# Reading a toxin's helix with a nanobody

One arginine stands out on this target. It sits partway along a helix, with an acidic residue on one side and a greasy phenylalanine on the other, so a binder must deal with charge and oil at once. The target is a RelE/ParE family toxin from Candidatus Uhrbacteria, one half of a toxin-antitoxin pair. The binder is a nanobody, which reaches its target mainly through three loops, CDR1 to CDR3.

Target: MFQVFISDDAGEFVRSLPKDAREKMKDIFRALQFYPQTKHLRMKKLTGQEVFRIRVGRYRILCEIDGKMCRIDINAINDRKDVYR

Starting nanobody: QVQLQESGGGLVQAGGSLRLSCTTSGLTSSPNPMSWFRQAPGEEREFVGAIIWTLGSADYADSVKGRFTISRDNAKNTFYLQMNSLKTEDTAVYYCAAVGSEGLNVNPSNVYWGQGTQVTVSS

Predicted starting complex, target first:
């Protein structure tokens, strides 16, 4: 199973969210430890790398997966409206 | 202290059905995600399925998809694995798993496991 680490920036973003959104993010991080058994997540691999995007309502999570180390790093979380502006 | 207890295992003929239960205690909230694993003798522990209640979505191993379903009864702090159309290949010890975490980071050592319940499918 995978260990999931949250970057400082992503952590600050999560802590600023309303409680229901924050708890949903935590549930997704818990589910990521079962990678690659993650079909219940809206998860897409970005071109040519072990970098993935996960969609959660209006939010997008950017993460890197290292299969050799069994490690996932949550690098950034963005609000969809902010990304398109 | 978090405790998980599986029950409902036993001997069943191929093609039969069985429902496993996982009762949880010591959690401050219902586990989410809730997951099931299994381990046959001499094999590594294998993912069976998981569900994220808040997203309303589930994932199952290809070998059990369409045959197994995870559900819950929040009033009883109990999660279920409904196993239909059982095959001899489904013979294993079945474990429920819940994740305990107080922070944002998730570590496999924070996964709580039950003792397991034996399922034996005879031909």
């Amino acid at each position: 199973m995978f260990q999931v680490f949250i970057s400082d920036d992503a952590g600050e973003f999560v802590r600023s969210l309303p409680k229901d959104a924050r708890e949903k993010m935590k549930d997704i991080f818990r589910a990521l430890q079962f990678y690659p058994q993650t079909k219940h997540l809206r998860m897409k691999k970005l071109t040519g790398q072990e970098v993935f995007r996960i969609r959660v309502g209006r939010y997008r999570i950017l993460c890197e997966i290292d299969g050799k180390m069994c490690r996932i790093d949550i690098n950034a979380i963005n609000d969809r409206k902010d990304v398109y502006r | 202290q978090v405790q998980l207890q599986e029950s409902g295992g036993g001997l069943v003929q191929a093609g039969g059905s069985l429902r496993l239960s996982c009762t949880t205690s010591g959690l401050t909230s219902s586990p989410n995600p809730m997951s099931w694993f299994r381990q046959a003798p001499g094999e590594e522990r294998e993912f069976v399925g998981a569900i994220i209640w808040t997203l309303g979505s589930a994932d199952y191993a290809d070998s059990v998809k369409g045959r197994f379903t995870i559900s819950r009864d929040n009033a009883k702090n109990t999660f279920y694995l409904q196993m239909n159309s059982l095959k001899t290949e489904d013979t294993a010890v079945y474990y429920c798993a819940a994740v305990g975490s107080e922070g944002l980071n998730v570590n496999p050592s924070n996964v709580y496991w039950g003792q397991g319940t034996q399922v034996t499918v005879s031909s």

That arginine is R30, its neighbors D27 and F34. Numbers run sequentially along each chain shown, not by an antibody scheme. Every structure and verdict below is computed, not measured, and whether any of these designs really binds is unknown. Each mutant is compared with the template, the best design so far. For the starting template, the model settles on no trustworthy pose.

## P33R and S57T

Problem: P33R (CDR1) swaps a rigid ring for a long positive chain, and S57T (CDR2) adds a methyl group. Hey, good idea or bad idea for binding?

Solution: Bad idea; predicted binding drops, and the template stays. Neither design has a reliable pose, so contacts can't explain it. Positive charge at 33 may suit this lysine- and arginine-rich target poorly.

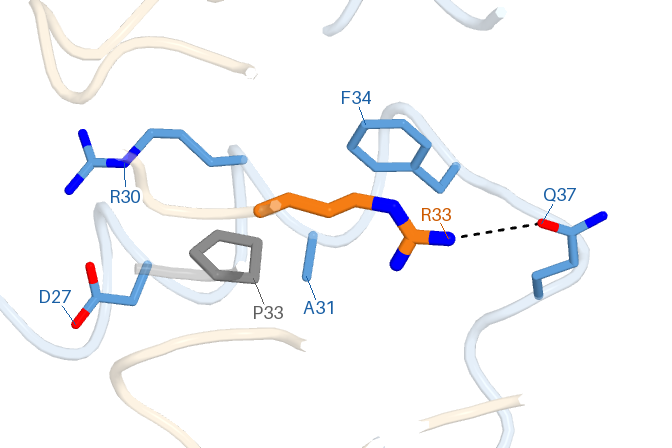
P33R near target residues D27, R30, A31, F34 and Q37, with the old side chain gray, the new one orange and the target blue. The close-ups each come from a single predicted structure, whose polar contacts are dashed; the text follows the consensus of the predictions, so the two can differ.

## I52P and V106G

Problem: I52P (CDR2) and V106G (CDR3) both remove a greasy side chain. Keep or toss, binding-wise?

Solution: Toss; predicted binding worsens, and the template stays. There is still no dependable pose. Losing two greasy side chains could plausibly hurt, but the pair can't be separated.

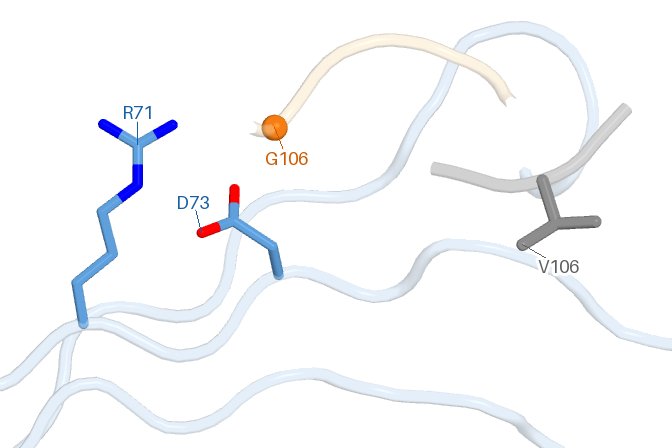
V106G near target residues R71 and D73, with the old binder laid onto the new pose.

## N32P and N105P

Problem: Two asparagines, one in CDR1 and one in CDR3, become proline. Claim: this mutant is a better binder than the template. Agree or disagree?

Solution: Disagree; the two are predicted to be about equal, and the template stays. Proline stiffens a loop and removes asparagine's polar group, yet without a trusted pose nothing shows why that makes no difference.

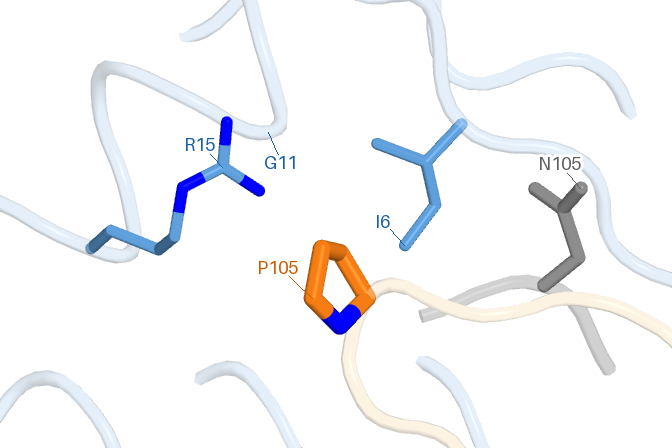
N105P near target residues I6, G11 and R15, with the old binder laid onto the new pose.

## D59L and V99I

Problem: D59L (CDR2) trades a negative charge for a greasy chain, while V99I (CDR3) adds one carbon. How does binding shift, if at all?

Solution: It doesn't, as far as the prediction can tell, and the template stays. The pose remains unsettled, so the contacts offer no explanation.

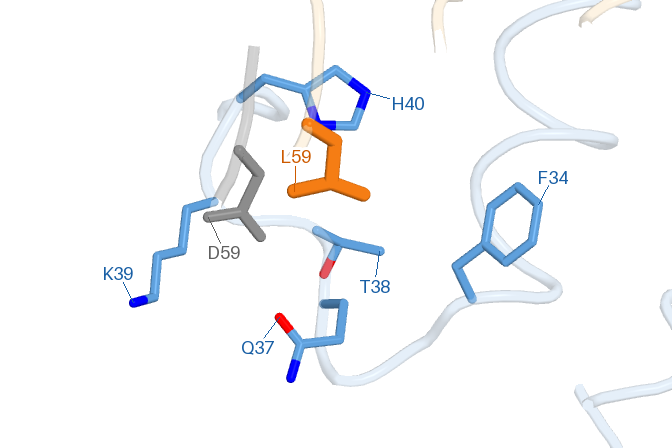
D59L near target residues F34, Q37, T38, K39 and H40.

## N105V

Problem: N105V is a single change in CDR3, polar to greasy. Does the mutant lose affinity for the target?

Solution: Yes, some affinity is predicted to be lost, and the template stays. Valine can't hydrogen-bond through its side chain as asparagine can, which may matter here, though no firm pose confirms it.

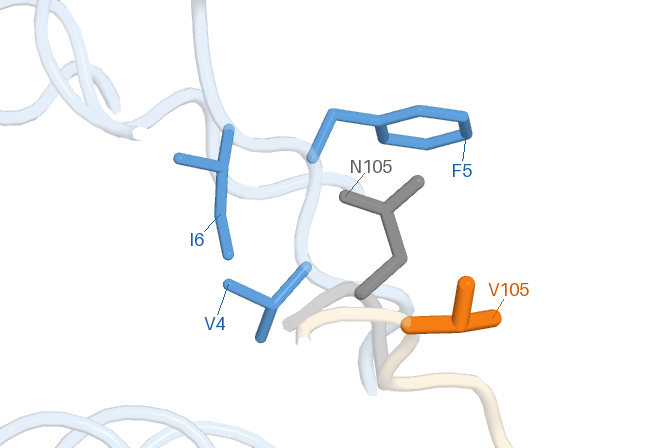
N105V near target residues V4, F5 and I6.

## P33V and N107G

Problem: P33V puts a compact greasy residue in CDR1, and N107G puts the most flexible residue in CDR3. Good idea or bad idea?

Solution: Good idea; predicted affinity rises by a large margin, and this mutant becomes the template. A confident pose appears. V33 nestles against the target's D27, R30 and A31, while G107's backbone hydrogen-bonds to Q33. Valine's small greasy surface probably suits that helix, but the two changes share the credit.

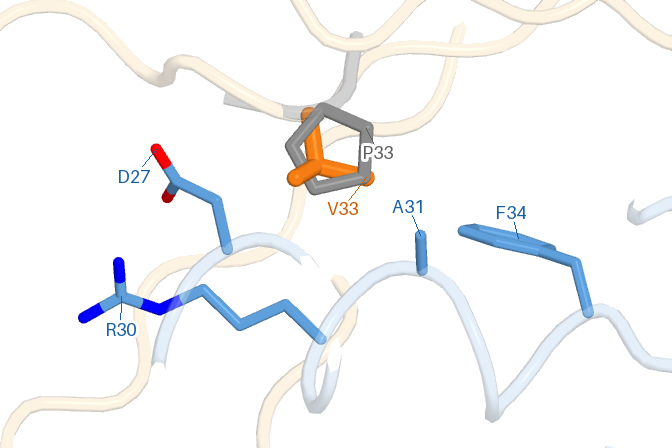
P33V near target residues D27, R30, A31 and F34.

## V33I and L104V

Problem: V33I adds a carbon in CDR1; L104V removes one in CDR3. Keep or toss?

Solution: Toss; predicted binding worsens badly, and the template stays. In the template, V33 lies against D27, R30 and A31, and L104 against I6, G11 and K26. The mutant has no reliable pose, so those contacts can't be counted on. Such mild swaps hint at a tight fit, but not at which one does the damage.

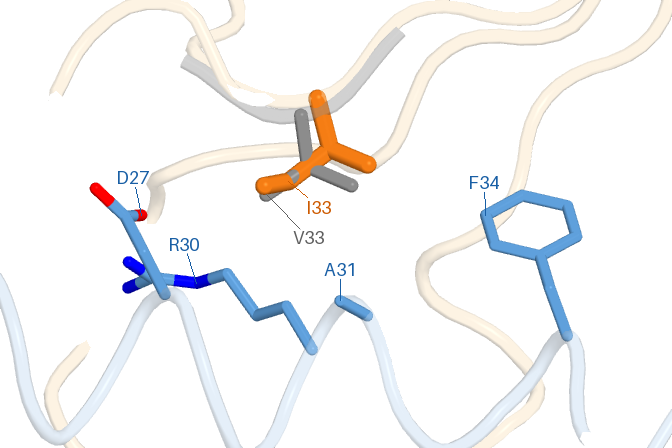
V33I near target residues D27, R30, A31 and F34.

## V111S

Problem: V111S makes a greasy CDR3 position small and polar. Claim: it binds better than the template. Agree or disagree?

Solution: Disagree; it is predicted to bind worse, and the template stays. V111 packs against the target's M1, but S111 only grazes M1 and Q33, and the binder's P108 lets go of M1 too. New contacts, including a salt bridge from D62 to K39, don't make up for it. Serine probably offers too little greasy surface.

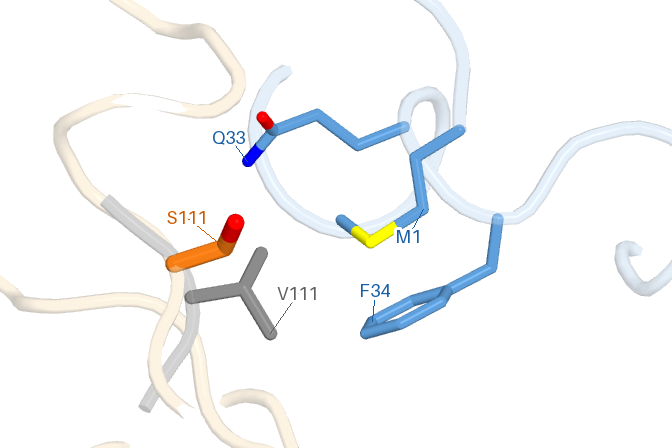
V111S near target residues M1, Q33 and F34.

## V106Y

Problem: V106Y enlarges a CDR3 side chain into an aromatic ring with a hydroxyl. How does predicted binding shift?

Solution: Sharply upward, and Y106 joins the template. The backbone at 106 keeps its hydrogen bonds to Q3 and V4. The side chain still covers V4, F29 and R30, swapping Q33 for greasy I6. Elsewhere, A97 and V111 reach F34, while L104 loses I6 and K26. The larger aromatic surface likely suits this mostly greasy patch.

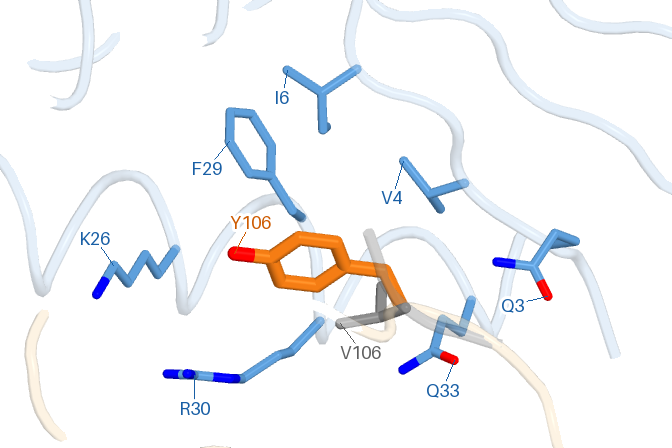
V106Y near target residues Q3, V4, I6, K26, F29, R30 and Q33.

## V99D

Problem: V99D places a negative charge in CDR3. Does the mutant lose affinity?

Solution: Yes, a great deal by prediction, and the template stays. V99 touches R30 and F34. D99 gains a salt bridge to R30 and a hydrogen bond to Q33, but gives up F34, as does the binder's F37. G100's backbone bond to R30 also goes. A charge beside greasy F34 probably costs more than the salt bridge returns.

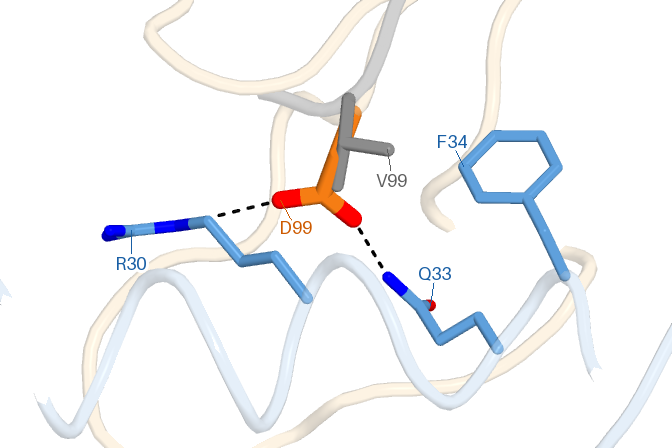
V99D near target residues R30, Q33 and F34.

## N32Y

Problem: N32Y replaces a small polar CDR1 residue with a bulky aromatic one. Good idea or bad idea?

Solution: Bad idea; predicted binding drops steeply, and the template stays. N32 rests against D27, whereas Y32 hardly meets it, and Y106's backbone loses its bond to Q3. The bulk of tyrosine may simply fit poorly beside D27.

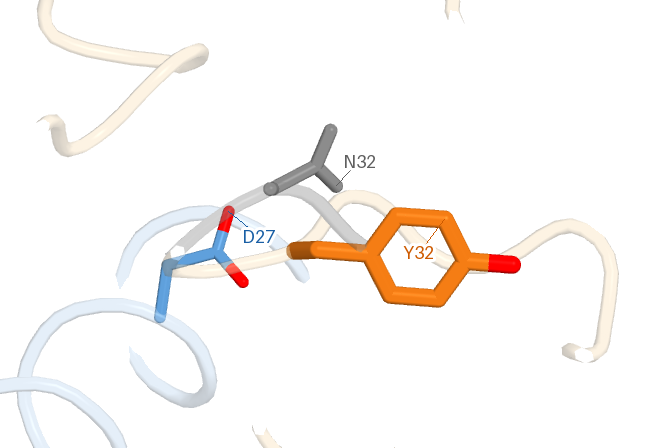
N32Y near target residue D27.

## T54S and S101R

Problem: T54S trims a methyl group in CDR2, and S101R adds a long positive chain in CDR3. Keep or toss?

Solution: Keep; predicted binding improves, and both changes enter the template. S54 holds the hydrogen bond to D27 but loses threonine's packing there. R101 keeps the backbone bond to R30, packs against it, and forms a salt bridge with E23. That opposite-charge pairing likely helps, despite R30's like charge nearby, though the changes were tested together.

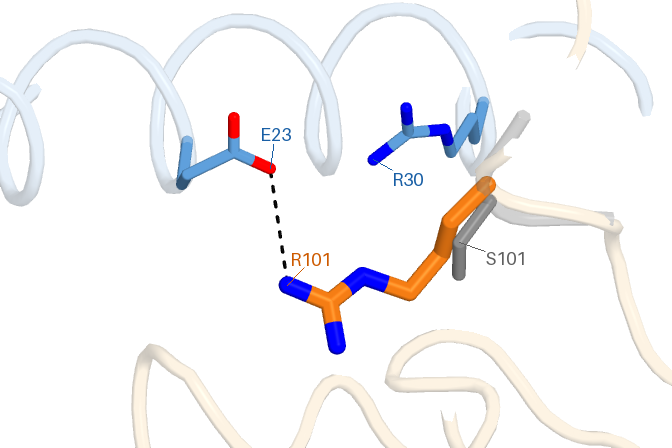
S101R near target residues E23 and R30.

## S35L and N105D

Problem: S35L makes a CDR1 position greasy, and N105D makes a CDR3 position acidic. Claim: this mutant beats the template. Agree or disagree?

Solution: Disagree; it is predicted to bind worse, and the template stays. L35 packs on F34, which S35 only brushes, and D105 trades a hydrogen bond to Q3 for salt bridges with R15 and K26. But V33 loses R30, A50 loses H40, and Y106's backbone loses Q3. The new contacts seem to disturb better ones.

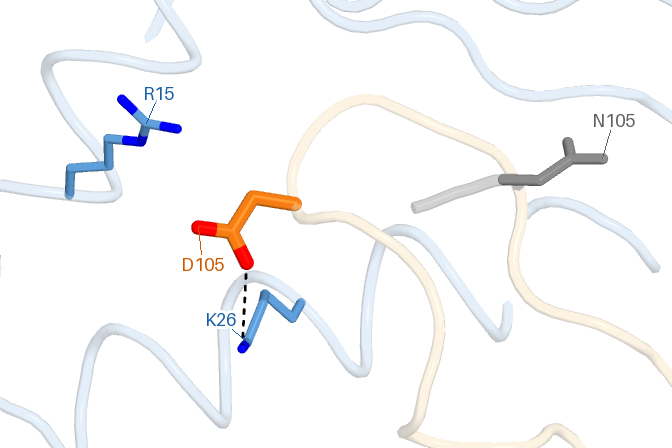
N105D near target residues R15 and K26, with the old binder laid onto the new pose.

## V33M and D59Q

Problem: V33M lengthens a CDR1 side chain, and D59Q removes a charge in CDR2. How does binding shift?

Solution: Far downward, by prediction, and the template stays. M33 gains F34 but loses D27. Q59 keeps K39 and H40 and adds Q37, plus hydrogen bonds to the backbone of T38 and K39. Meanwhile I52 loses A31 and L41. Methionine's extra length may upset the fit, but the pair leaves this open.

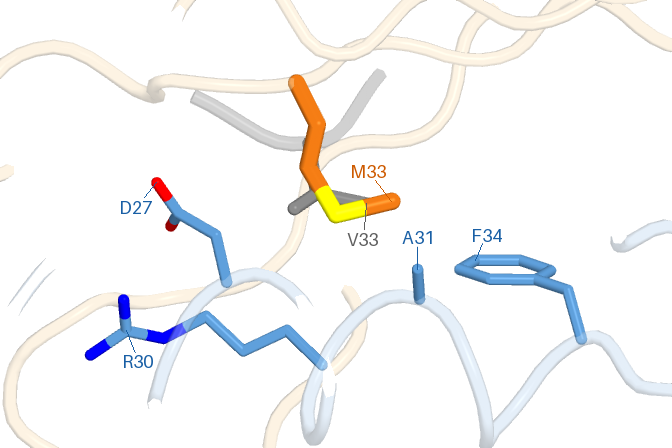
V33M near target residues D27, R30, A31 and F34.

## W53F

Problem: W53F swaps one aromatic CDR2 residue for a smaller one. Does the mutant lose affinity?

Solution: No, it is predicted to gain affinity, and F53 joins the template. Neither side chain has a lasting contact with the target, so the contacts don't explain the gain.

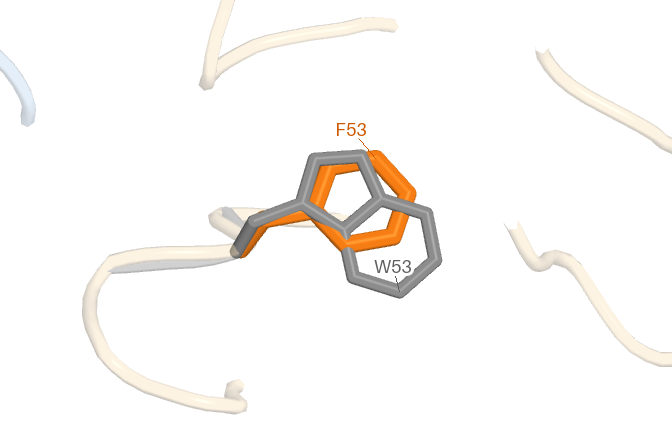
W53F, with no target residue close enough to be drawn.

## R101S and Y106V

Problem: Both CDR3 changes restore starting residues, serine at 101 and valine at 106. Good idea or bad idea?

Solution: Bad idea; predicted binding drops, and the template stays. S101 loses the salt bridge to E23 and barely meets R30. V106 keeps only F29, losing its backbone bonds to Q3 and V4, and N105 loses Q3. Less charge pairing and less aromatic surface fit the result, with the blame shared.

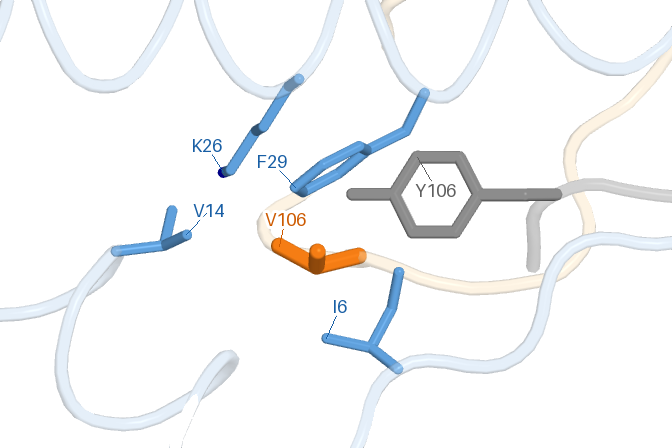
Y106V near target residues I6, V14, K26 and F29, with the old binder laid onto the new pose.

## S35W and R101I

Problem: S35W brings a large aromatic residue to CDR1, and R101I a greasy one to CDR3. Keep or toss?

Solution: Toss; predicted binding worsens, and the template stays. W35 packs on A31 and F34 and hydrogen-bonds to Q37's backbone. I101 still meets R30 but can't form the salt bridge to E23, and G100's backbone loses R30. The lost charge pairing may outweigh the added bulk.

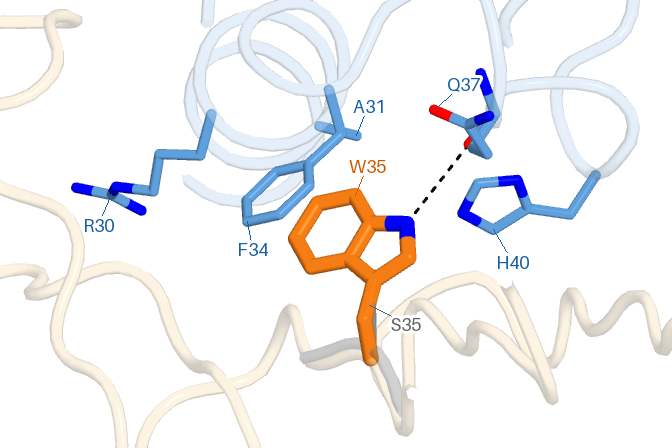
S35W near target residues R30, A31, F34, Q37 and H40.

## I52P and Y106N

Problem: I52P puts a rigid ring in CDR2, and Y106N a small polar group in CDR3. Claim: the mutant is the better binder. Agree or disagree?

Solution: Disagree; it is predicted to bind far worse, and the template stays. I52 packs on A31, H40 and L41, and Y106 covers V4, I6, F29 and R30. With both replaced, no reliable pose remains. Losing greasy surface at two anchor points probably matters, in unknown shares.

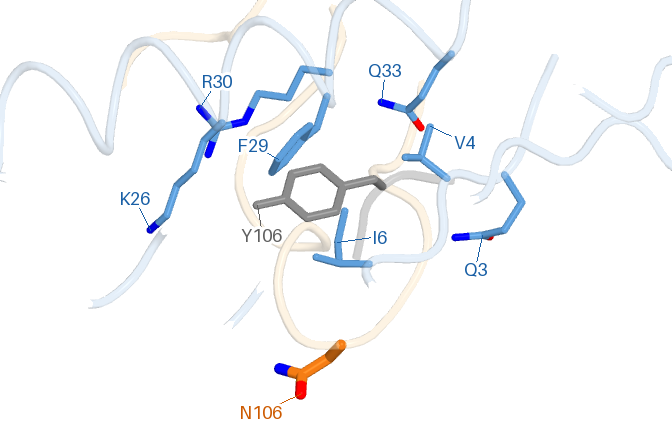
Y106N near target residues Q3, V4, I6, K26, F29, R30 and Q33, with the mutant laid onto the earlier design's pose.

## The best design

The overall best is the W53F mutant, which carries P33V, W53F, T54S, S101R, V106Y and N107G. It is predicted to bind far better than the start.

Final nanobody: QVQLQESGGGLVQAGGSLRLSCTTSGLTSSPNVMSWFRQAPGEEREFVGAIIFSLGSADYADSVKGRFTISRDNAKNTFYLQMNSLKTEDTAVYYCAAVGREGLNYGPSNVYWGQGTQVTVSS

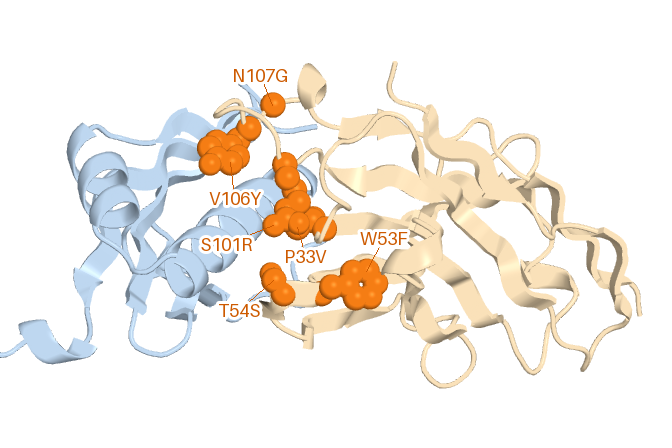
The whole final complex, target pale blue and binder pale orange, with side chains that differ from the start as orange spheres.

## What this target wants from a binder

The predictions favor a greasy core with polar contacts around it. Position 106 has the clearest case: tyrosine, tested alone, does far better than valine against V4, I6, F29 and R30. Positions 99 and 111 want greasy side chains near F34 and M1; a charge at 99 or a serine at 111 hurts by itself. At 33, compact valine is favored, since arginine, isoleucine and methionine all fare worse, though always alongside another change.

Around that core, asparagine suits 32, beside D27, far better than tyrosine. Asparagine at 105 is preferable to valine, and probably to aspartate. Arginine at 101 looks useful opposite E23, and isoleucine at 52 looks worth keeping over proline, but both rest on paired changes. So does the warning against large residues at 35.

The broader lesson is to avoid buying a new contact at the core's expense: several mutants gain salt bridges or hydrogen bonds and are still predicted to bind worse.